User: A phenylalanine on one helix of my target, a bacterial quinol monooxygenase, stands out in a site otherwise rich in valines and acidic residues. How does my nanobody meet it?

Target: MARMVACAMAFFIFARFHARPGQEAAVADTLLEVLGPTREEPGCRSIHAFRSSRDAQLFYIHSRWNDEAAFDHHGGLPHTVRFVERLQPLLDHPLEVTRATQIG

Starting nanobody: EVQLVESGGGLVQPGGSLRLSCAASGFTFRVFWMSWVRQAPGKGLEWVAVISGFLGTTDYVDSVKGRFTISRDNAKKSLYLQMNSLRAEDTAVYYCARGSPWYDDDRGYVNVRGQGTLVTVSS

Structure prediction before any mutation:
Amino acid sequence: MARMVACAMAFFIFARFHARPGQEAAVADTLLEVLGPTREEPGCRSIHAFRSSRDAQLFYIHSRWNDEAAFDHHGGLPHTVRFVERLQPLLDHPLEVTRATQIG
Amino acid sequence: EVQLVESGGGLVQPGGSLRLSCAASGFTFRVFWMSWVRQAPGKGLEWVAVISGFLGTTDYVDSVKGRFTISRDNAKKSLYLQMNSLRAEDTAVYYCARGSPWYDDDRGYVNVRGQGTLVTVSS
Repeated sequence: MARMVACAMAFFIFARFHARPGQEAAVADTLLEVLGPTREEPGCRSIHAFRSSRDAQLFYIHSRWNDEAAFDHHGGLPHTVRFVERLQPLLDHPLEVTRATQIG
Repeated sequence: EVQLVESGGGLVQPGGSLRLSCAASGFTFRVFWMSWVRQAPGKGLEWVAVISGFLGTTDYVDSVKGRFTISRDNAKKSLYLQMNSLRAEDTAVYYCARGSPWYDDDRGYVNVRGQGTLVTVSS
């Protein structure tokens, strides 16, 4: 059957991190440390960390995964658990992710 | 090996109270959001309540707000559900559940759950 193959829709994660005052460098370091191990996961297609150009306390991660199950598996891995344990005390809010699919 | 063991279920009259407990082992308990989910006879799983690992932030399904209180003791690796003003509609098997290490917009997400404890509310 010669139907157009739909582009496989990857699964996306948006995460926002607002550092406590004075913890900006520690947040940046912690975000950078998780990138390598996460990129080595077979289910991770990409992951990048960002700092707001206007608010030095504000950071983001955008990541792309083979599917939702790959991201769920990621949440239980030792490097991810260590990342959350180190990061959460540095933030002024609960660590939160948003699950997304691409629409454009 | 992650283990979650629930206890405290039983038979109770409408208007009564029960306190459920969950003993957790095999993972870094304080990191994970934990929840209670329930399954009424012949129904699917329903999310009941969730609590954060670090700040104790909680949320509840509307039908139990004001009647149920979720709590945890990170030193004892234990999760609790205080259920007051019980109604027949609360009859279900209650499961202790481990969620994500982060707040997740899918409140019903369950990574691992226990074997459950039966709560029967009947006159």

Reply: The structures and all effects on binding are computed predictions rather than measurements. Numbering runs sequentially along each chain, without an antibody scheme.

That residue, target Phe71, joins Gly75, Thr80, Val84, Leu95 and Val97 around Trp102 in the binder's CDR3 loop. Next door, binder Tyr103 makes backbone hydrogen bonds with target Leu95 and Val97, and binder Asp104 forms a salt bridge with target Arg99. CDR1 lies against the target helix bearing Val81, Val84 and Glu85, while CDR2 reaches target Gln88 and Pro94.

User: What does the binder mutation V31T do?

Reply: It gives a predicted loss. In CDR1, Val31 rests against target Val81, Val84 and Glu85. Threonine keeps both valine contacts and hydrogen-bonds to Glu85. Elsewhere, CDR3 adds contacts while binder Leu55 leaves target Pro94. A hydroxyl probably suits this greasy patch less well than a methyl.

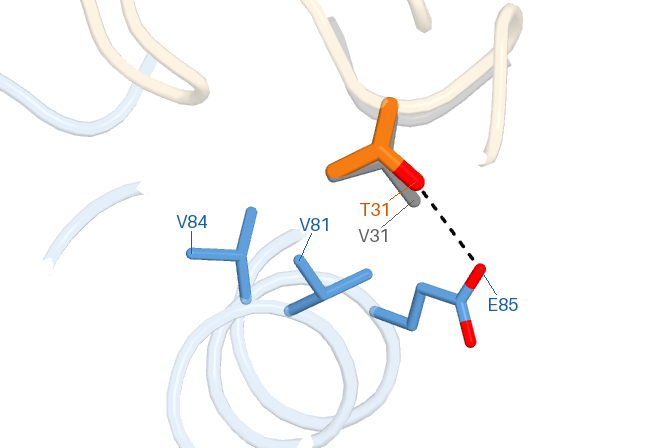
V31T beside target Val81, Val84 and Glu85, with the old side chain gray, the new one orange and target residues blue. Only one of the repeated predictions is pictured each time, with dashes for its possible hydrogen bonds; only those that persist from model to model count as bonds in the text.

User: What about L55F together with S100G?

Reply: The predicted loss is large. Leu55 in CDR2 originally touches target Pro94, and Ser100 in CDR3 grazes target Arg99, but this candidate cannot be placed reliably on the target. Glycine might loosen CDR3, though the two mutations' effects cannot be separated.

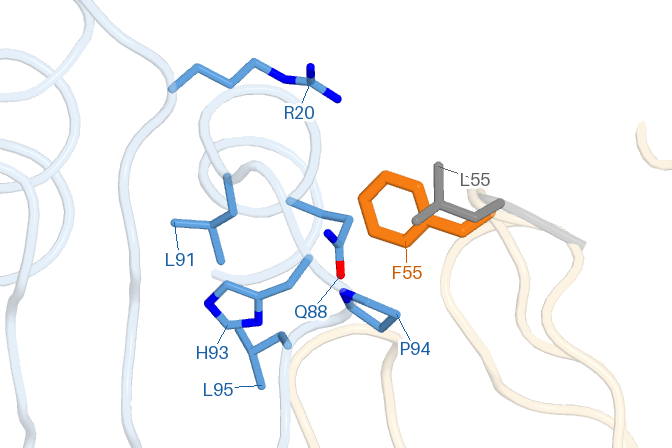
L55F overlaid on the earlier pose, near target Gln88, His93 and Pro94.

User: And F54T?

Reply: Predicted binding is essentially unchanged. Phe54 in CDR2 leans on target Gln88, which the smaller threonine only brushes. That contact seems to contribute little, and the starting sequence remains the best design so far.

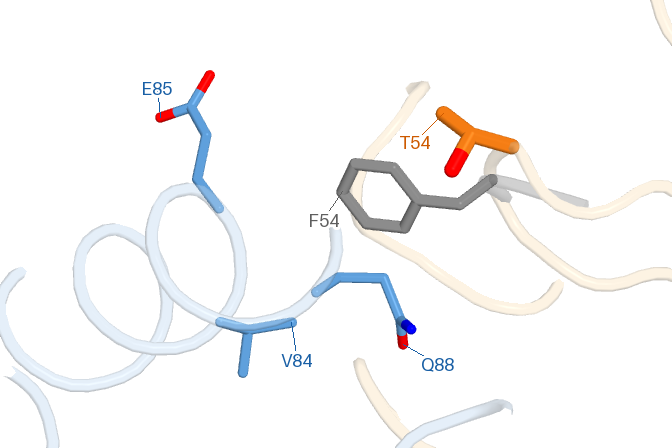
F54T with target Val84, Glu85 and Gln88.

User: How does Y109D fare?

Reply: It comes out about level in the prediction, so tyrosine stays. Tyr109 in CDR3 lies against target Asp72, whereas aspartate finds no lasting partner. The ring's contact appears dispensable.

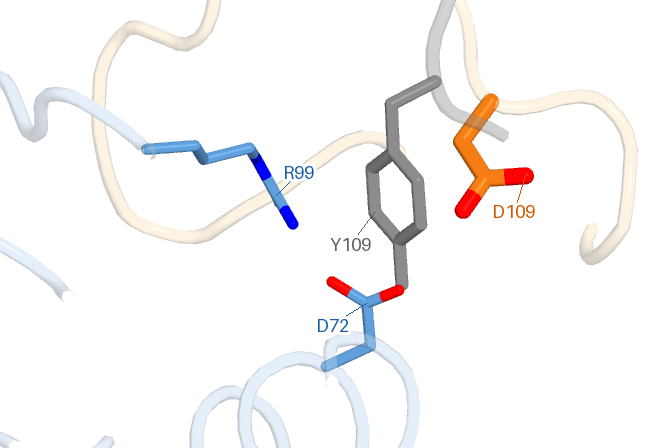
Y109D with target Asp72 and Arg99.

User: What happens with V31H?

Reply: A loss is predicted. Histidine still touches target Val81 and Val84 and hydrogen-bonds to the Gly75 backbone. Binder Leu55 and Asp105 add contacts, but binder Phe32 comes off target Val81, and binder Pro101 off target Val84. The larger, polar ring may disturb its neighbours' fit along the helix.

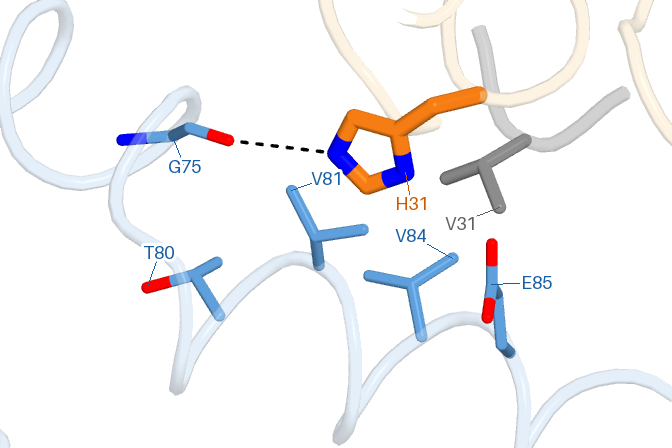
V31H among target Gly75, Val81, Val84 and Glu85.

User: What does T28V change?

Reply: There is no clear predicted gain or loss. Thr28 in CDR1 skims target Val81 and Glu85, and valine settles more fully against Val81. That extra nonpolar contact is apparently not enough, and the mutation is dropped.

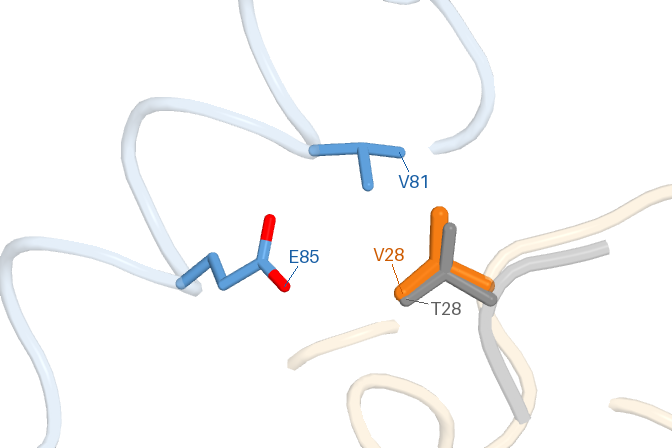
T28V beside target Val81 and Glu85.

User: And P101T?

Reply: This candidate suffers a large predicted loss. Pro101 in CDR3 sits against target Gly75 and Val84. Threonine keeps the Val84 contact and hydrogen-bonds to the Gly75 backbone, while binder Val31 loses target Val84. These small shifts hardly explain the size of the effect. Proline's rigid ring may hold the loop in shape beside binder Trp102.

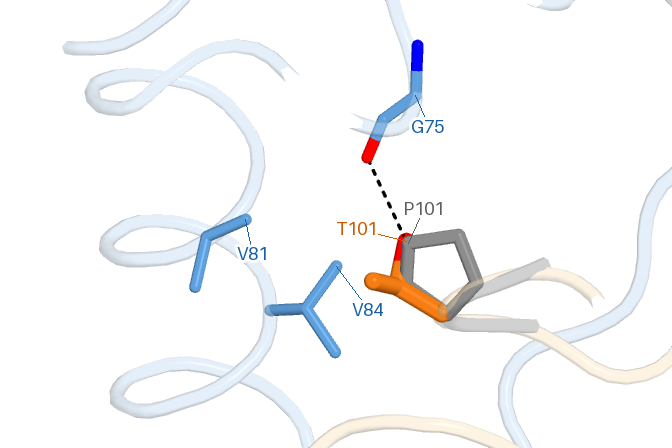
P101T with target Gly75, Val81 and Val84.

User: How about T28N with Y109R?

Reply: Together they bring a predicted gain, and both enter the best design so far. Where threonine only skimmed the helix, binder Asn28 rests on target Val81 and hydrogen-bonds to Glu85. Where tyrosine only touched target Asp72, binder Arg109 forms salt bridges with Glu68 and Asp72, despite lying against the target's positive Arg99.

Binder Trp33 and Phe54 also pick up target Pro94 and Pro89, respectively, and binder Asp105 makes a backbone hydrogen bond with target Val97. Better pairing with the acidic residues is a plausible cause, but neither mutation can be credited alone.

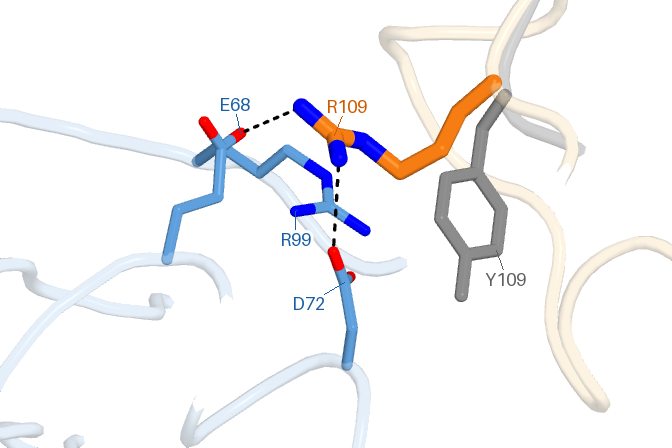
Y109R with target Glu68, Asp72 and Arg99.

User: What does R30K do from there?

Reply: The prediction hardly moves, so Arg30 stays in CDR1. Lysine preserves the salt bridge to target Glu85, suggesting that either positive side chain serves. Binder Trp33 and Asp105 shed contacts at no evident cost.

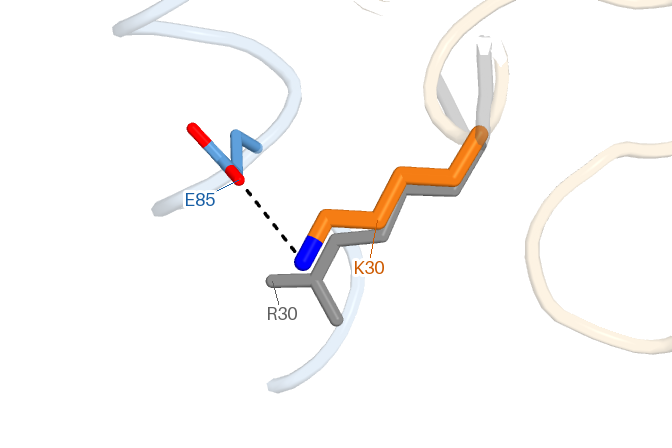
R30K beside target Glu85.

User: And R30N combined with R109H?

Reply: The result is a predicted loss. Binder Asn30 has no stable contact to replace the salt bridge with target Glu85. Binder His109 hydrogen-bonds to target Asp72 and touches Arg99, but the bridges to Glu68 and Asp72 are gone. Removing positive charge opposite these acids probably hurts, although each mutation's share is unknown.

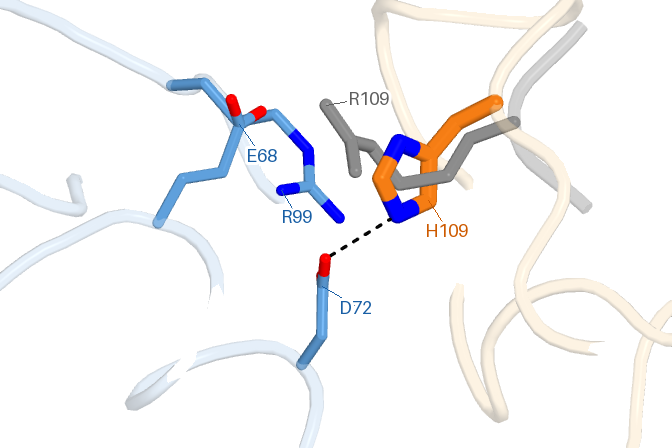
R109H with target Glu68, Asp72 and Arg99.

User: What about W102M?

Reply: A large loss is predicted. Tryptophan spans the target pocket from Phe71 and Val84 on the helices to Val97 on the strand. With methionine, no dependable binding arrangement emerges. A slender, flexible chain probably cannot replace the broad ring, even though it is hydrophobic.

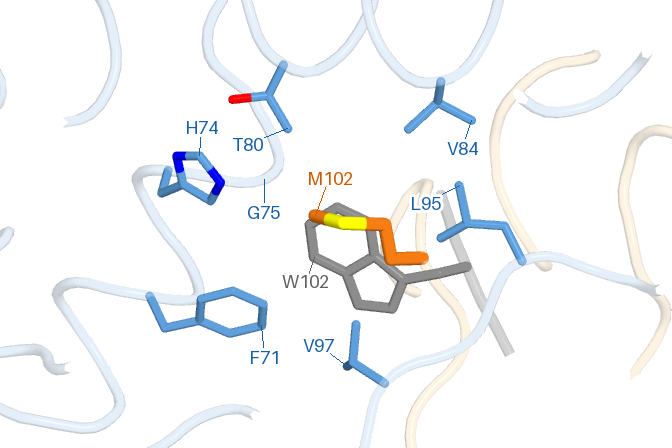
W102M among target Phe71, Gly75, Thr80, Val84, Leu95 and Val97.

User: How does F32N turn out?

Reply: It leads to a predicted loss. Phe32 in CDR1 covers target Val81, while asparagine makes no persistent contact, and binder Arg109 also sits less snugly against target Asp72. The valine seems to need a nonpolar partner that can reach it.

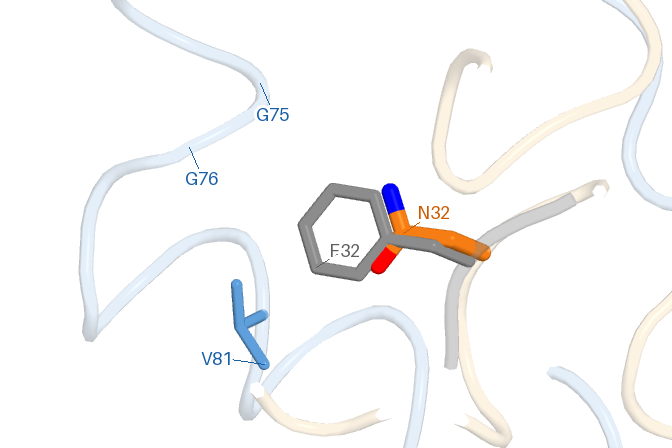
F32N near target Gly75, Gly76 and Val81.

User: And F54L plus W102R?

Reply: That pair produces a large predicted loss. Binder Phe54 currently touches target Glu85, Gln88 and Pro89, and binder Trp102 fills the pocket, but the candidate's placement is too uncertain to read contacts from. Putting a charge in a nonpolar pocket is the likelier cause, since position 54 tolerates threonine in an earlier candidate, though neither mutation is isolated here.

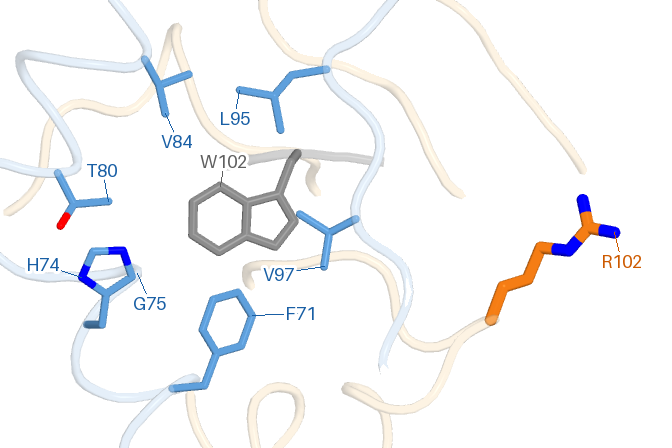
W102R overlaid on the earlier pose, among target Phe71, Val84, Leu95 and Val97.

User: What does L55Y do?

Reply: It yields a predicted gain and joins the best design so far. Leucine touches only target Pro94. Tyrosine lies along target Gln88, His93 and Pro94 and hydrogen-bonds to the backbones of Gln88 and His93. A ring tipped with a hydroxyl seems well matched to this mix of packing surface and exposed backbone. The earlier phenylalanine lacks that hydroxyl, but it comes paired with S100G, so the comparison is not clean.

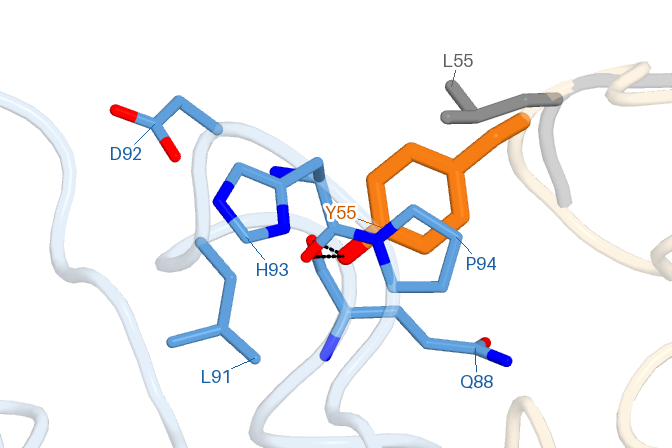
L55Y with target Gln88, Leu91, Asp92, His93 and Pro94.

User: What about Y103R?

Reply: A gain is predicted, and the mutation is carried forward. Like tyrosine, arginine in this CDR3 position makes backbone hydrogen bonds with target Leu95 and Val97 and rests against Glu96, so the contacts do not explain the difference. General attraction to the negative Glu96 could contribute, though no salt bridge appears.

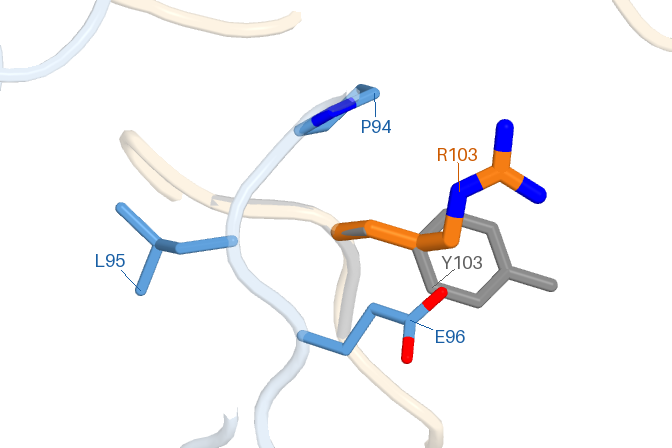
Y103R beside target Pro94, Leu95 and Glu96.

User: How does W102H fare?

Reply: The predicted loss is large. Tryptophan's contacts with target Phe71 and the surrounding pocket give way to a complex with no trustworthy geometry. Histidine is aromatic, but probably too small and polar for this space.

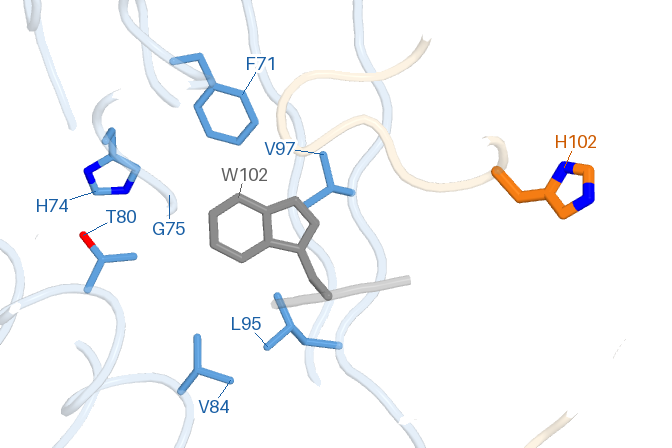
W102H overlaid on the earlier pose, among target Phe71, Thr80, Val84 and Val97.

User: And V31A?

Reply: It shows a predicted loss, so valine stays. Alanine retains the contact with target Glu85 but no longer reaches Val81 or Val84. Taken with threonine and histidine, this suggests that both size and nonpolar character matter at binder position 31.

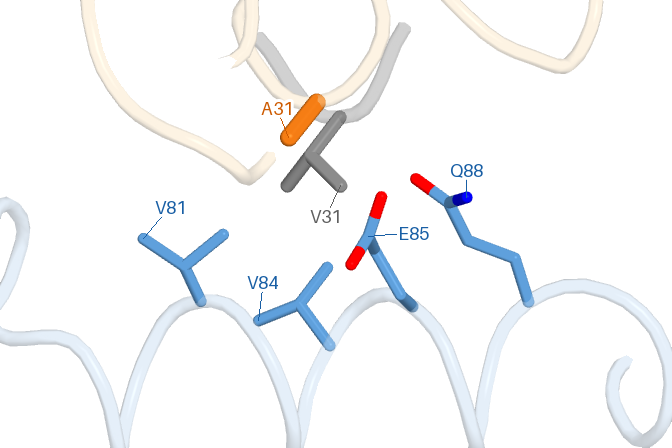
V31A with target Val81, Val84, Glu85 and Gln88.

User: Which design is best overall?

Reply: The one carrying T28N, L55Y, Y103R and Y109R. It shows a large predicted gain over the start, and its interface is modelled with confidence.

Final nanobody: EVQLVESGGGLVQPGGSLRLSCAASGFNFRVFWMSWVRQAPGKGLEWVAVISGFYGTTDYVDSVKGRFTISRDNAKKSLYLQMNSLRAEDTAVYYCARGSPWRDDDRGRVNVRGQGTLVTVSS

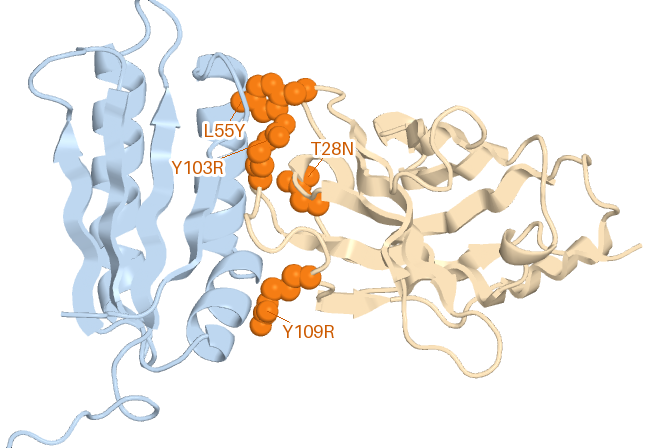
The whole final complex, with the target pale blue, the binder pale orange and side chains that differ from the start as orange spheres.

User: So what does this target want from a binder?

Reply: The predictions favor a closely fitted nonpolar core. Binder Trp102 fills the pocket beside target Phe71, Pro101 probably shapes the binder loop around it, and binder Val31 and Phe32 cover the valines of the target helix. Next to that core, binder positions 103 and 105 pair backbone to backbone with the target stretch from Leu95 to Val97, with arginine preferred over tyrosine at 103.

Around the edge, they favor complementary charges and hydrogen bonds. That means binder Tyr55 along target Gln88 to Pro94, and arginine or lysine at binder position 30 facing target Glu85. Binder Asn28 and Arg109 are supported as a pair, the first meeting target Glu85 and the second target Glu68 and Asp72. Binder position 54 appears more forgiving.

The predictions argue against replacing binder Trp102 or Pro101, making position 31 smaller or more polar, putting a small polar residue at 32, or removing the positive charges at 30 and 109 together. Within the core, a new hydrogen bond does not appear to make up for a poorer nonpolar fit.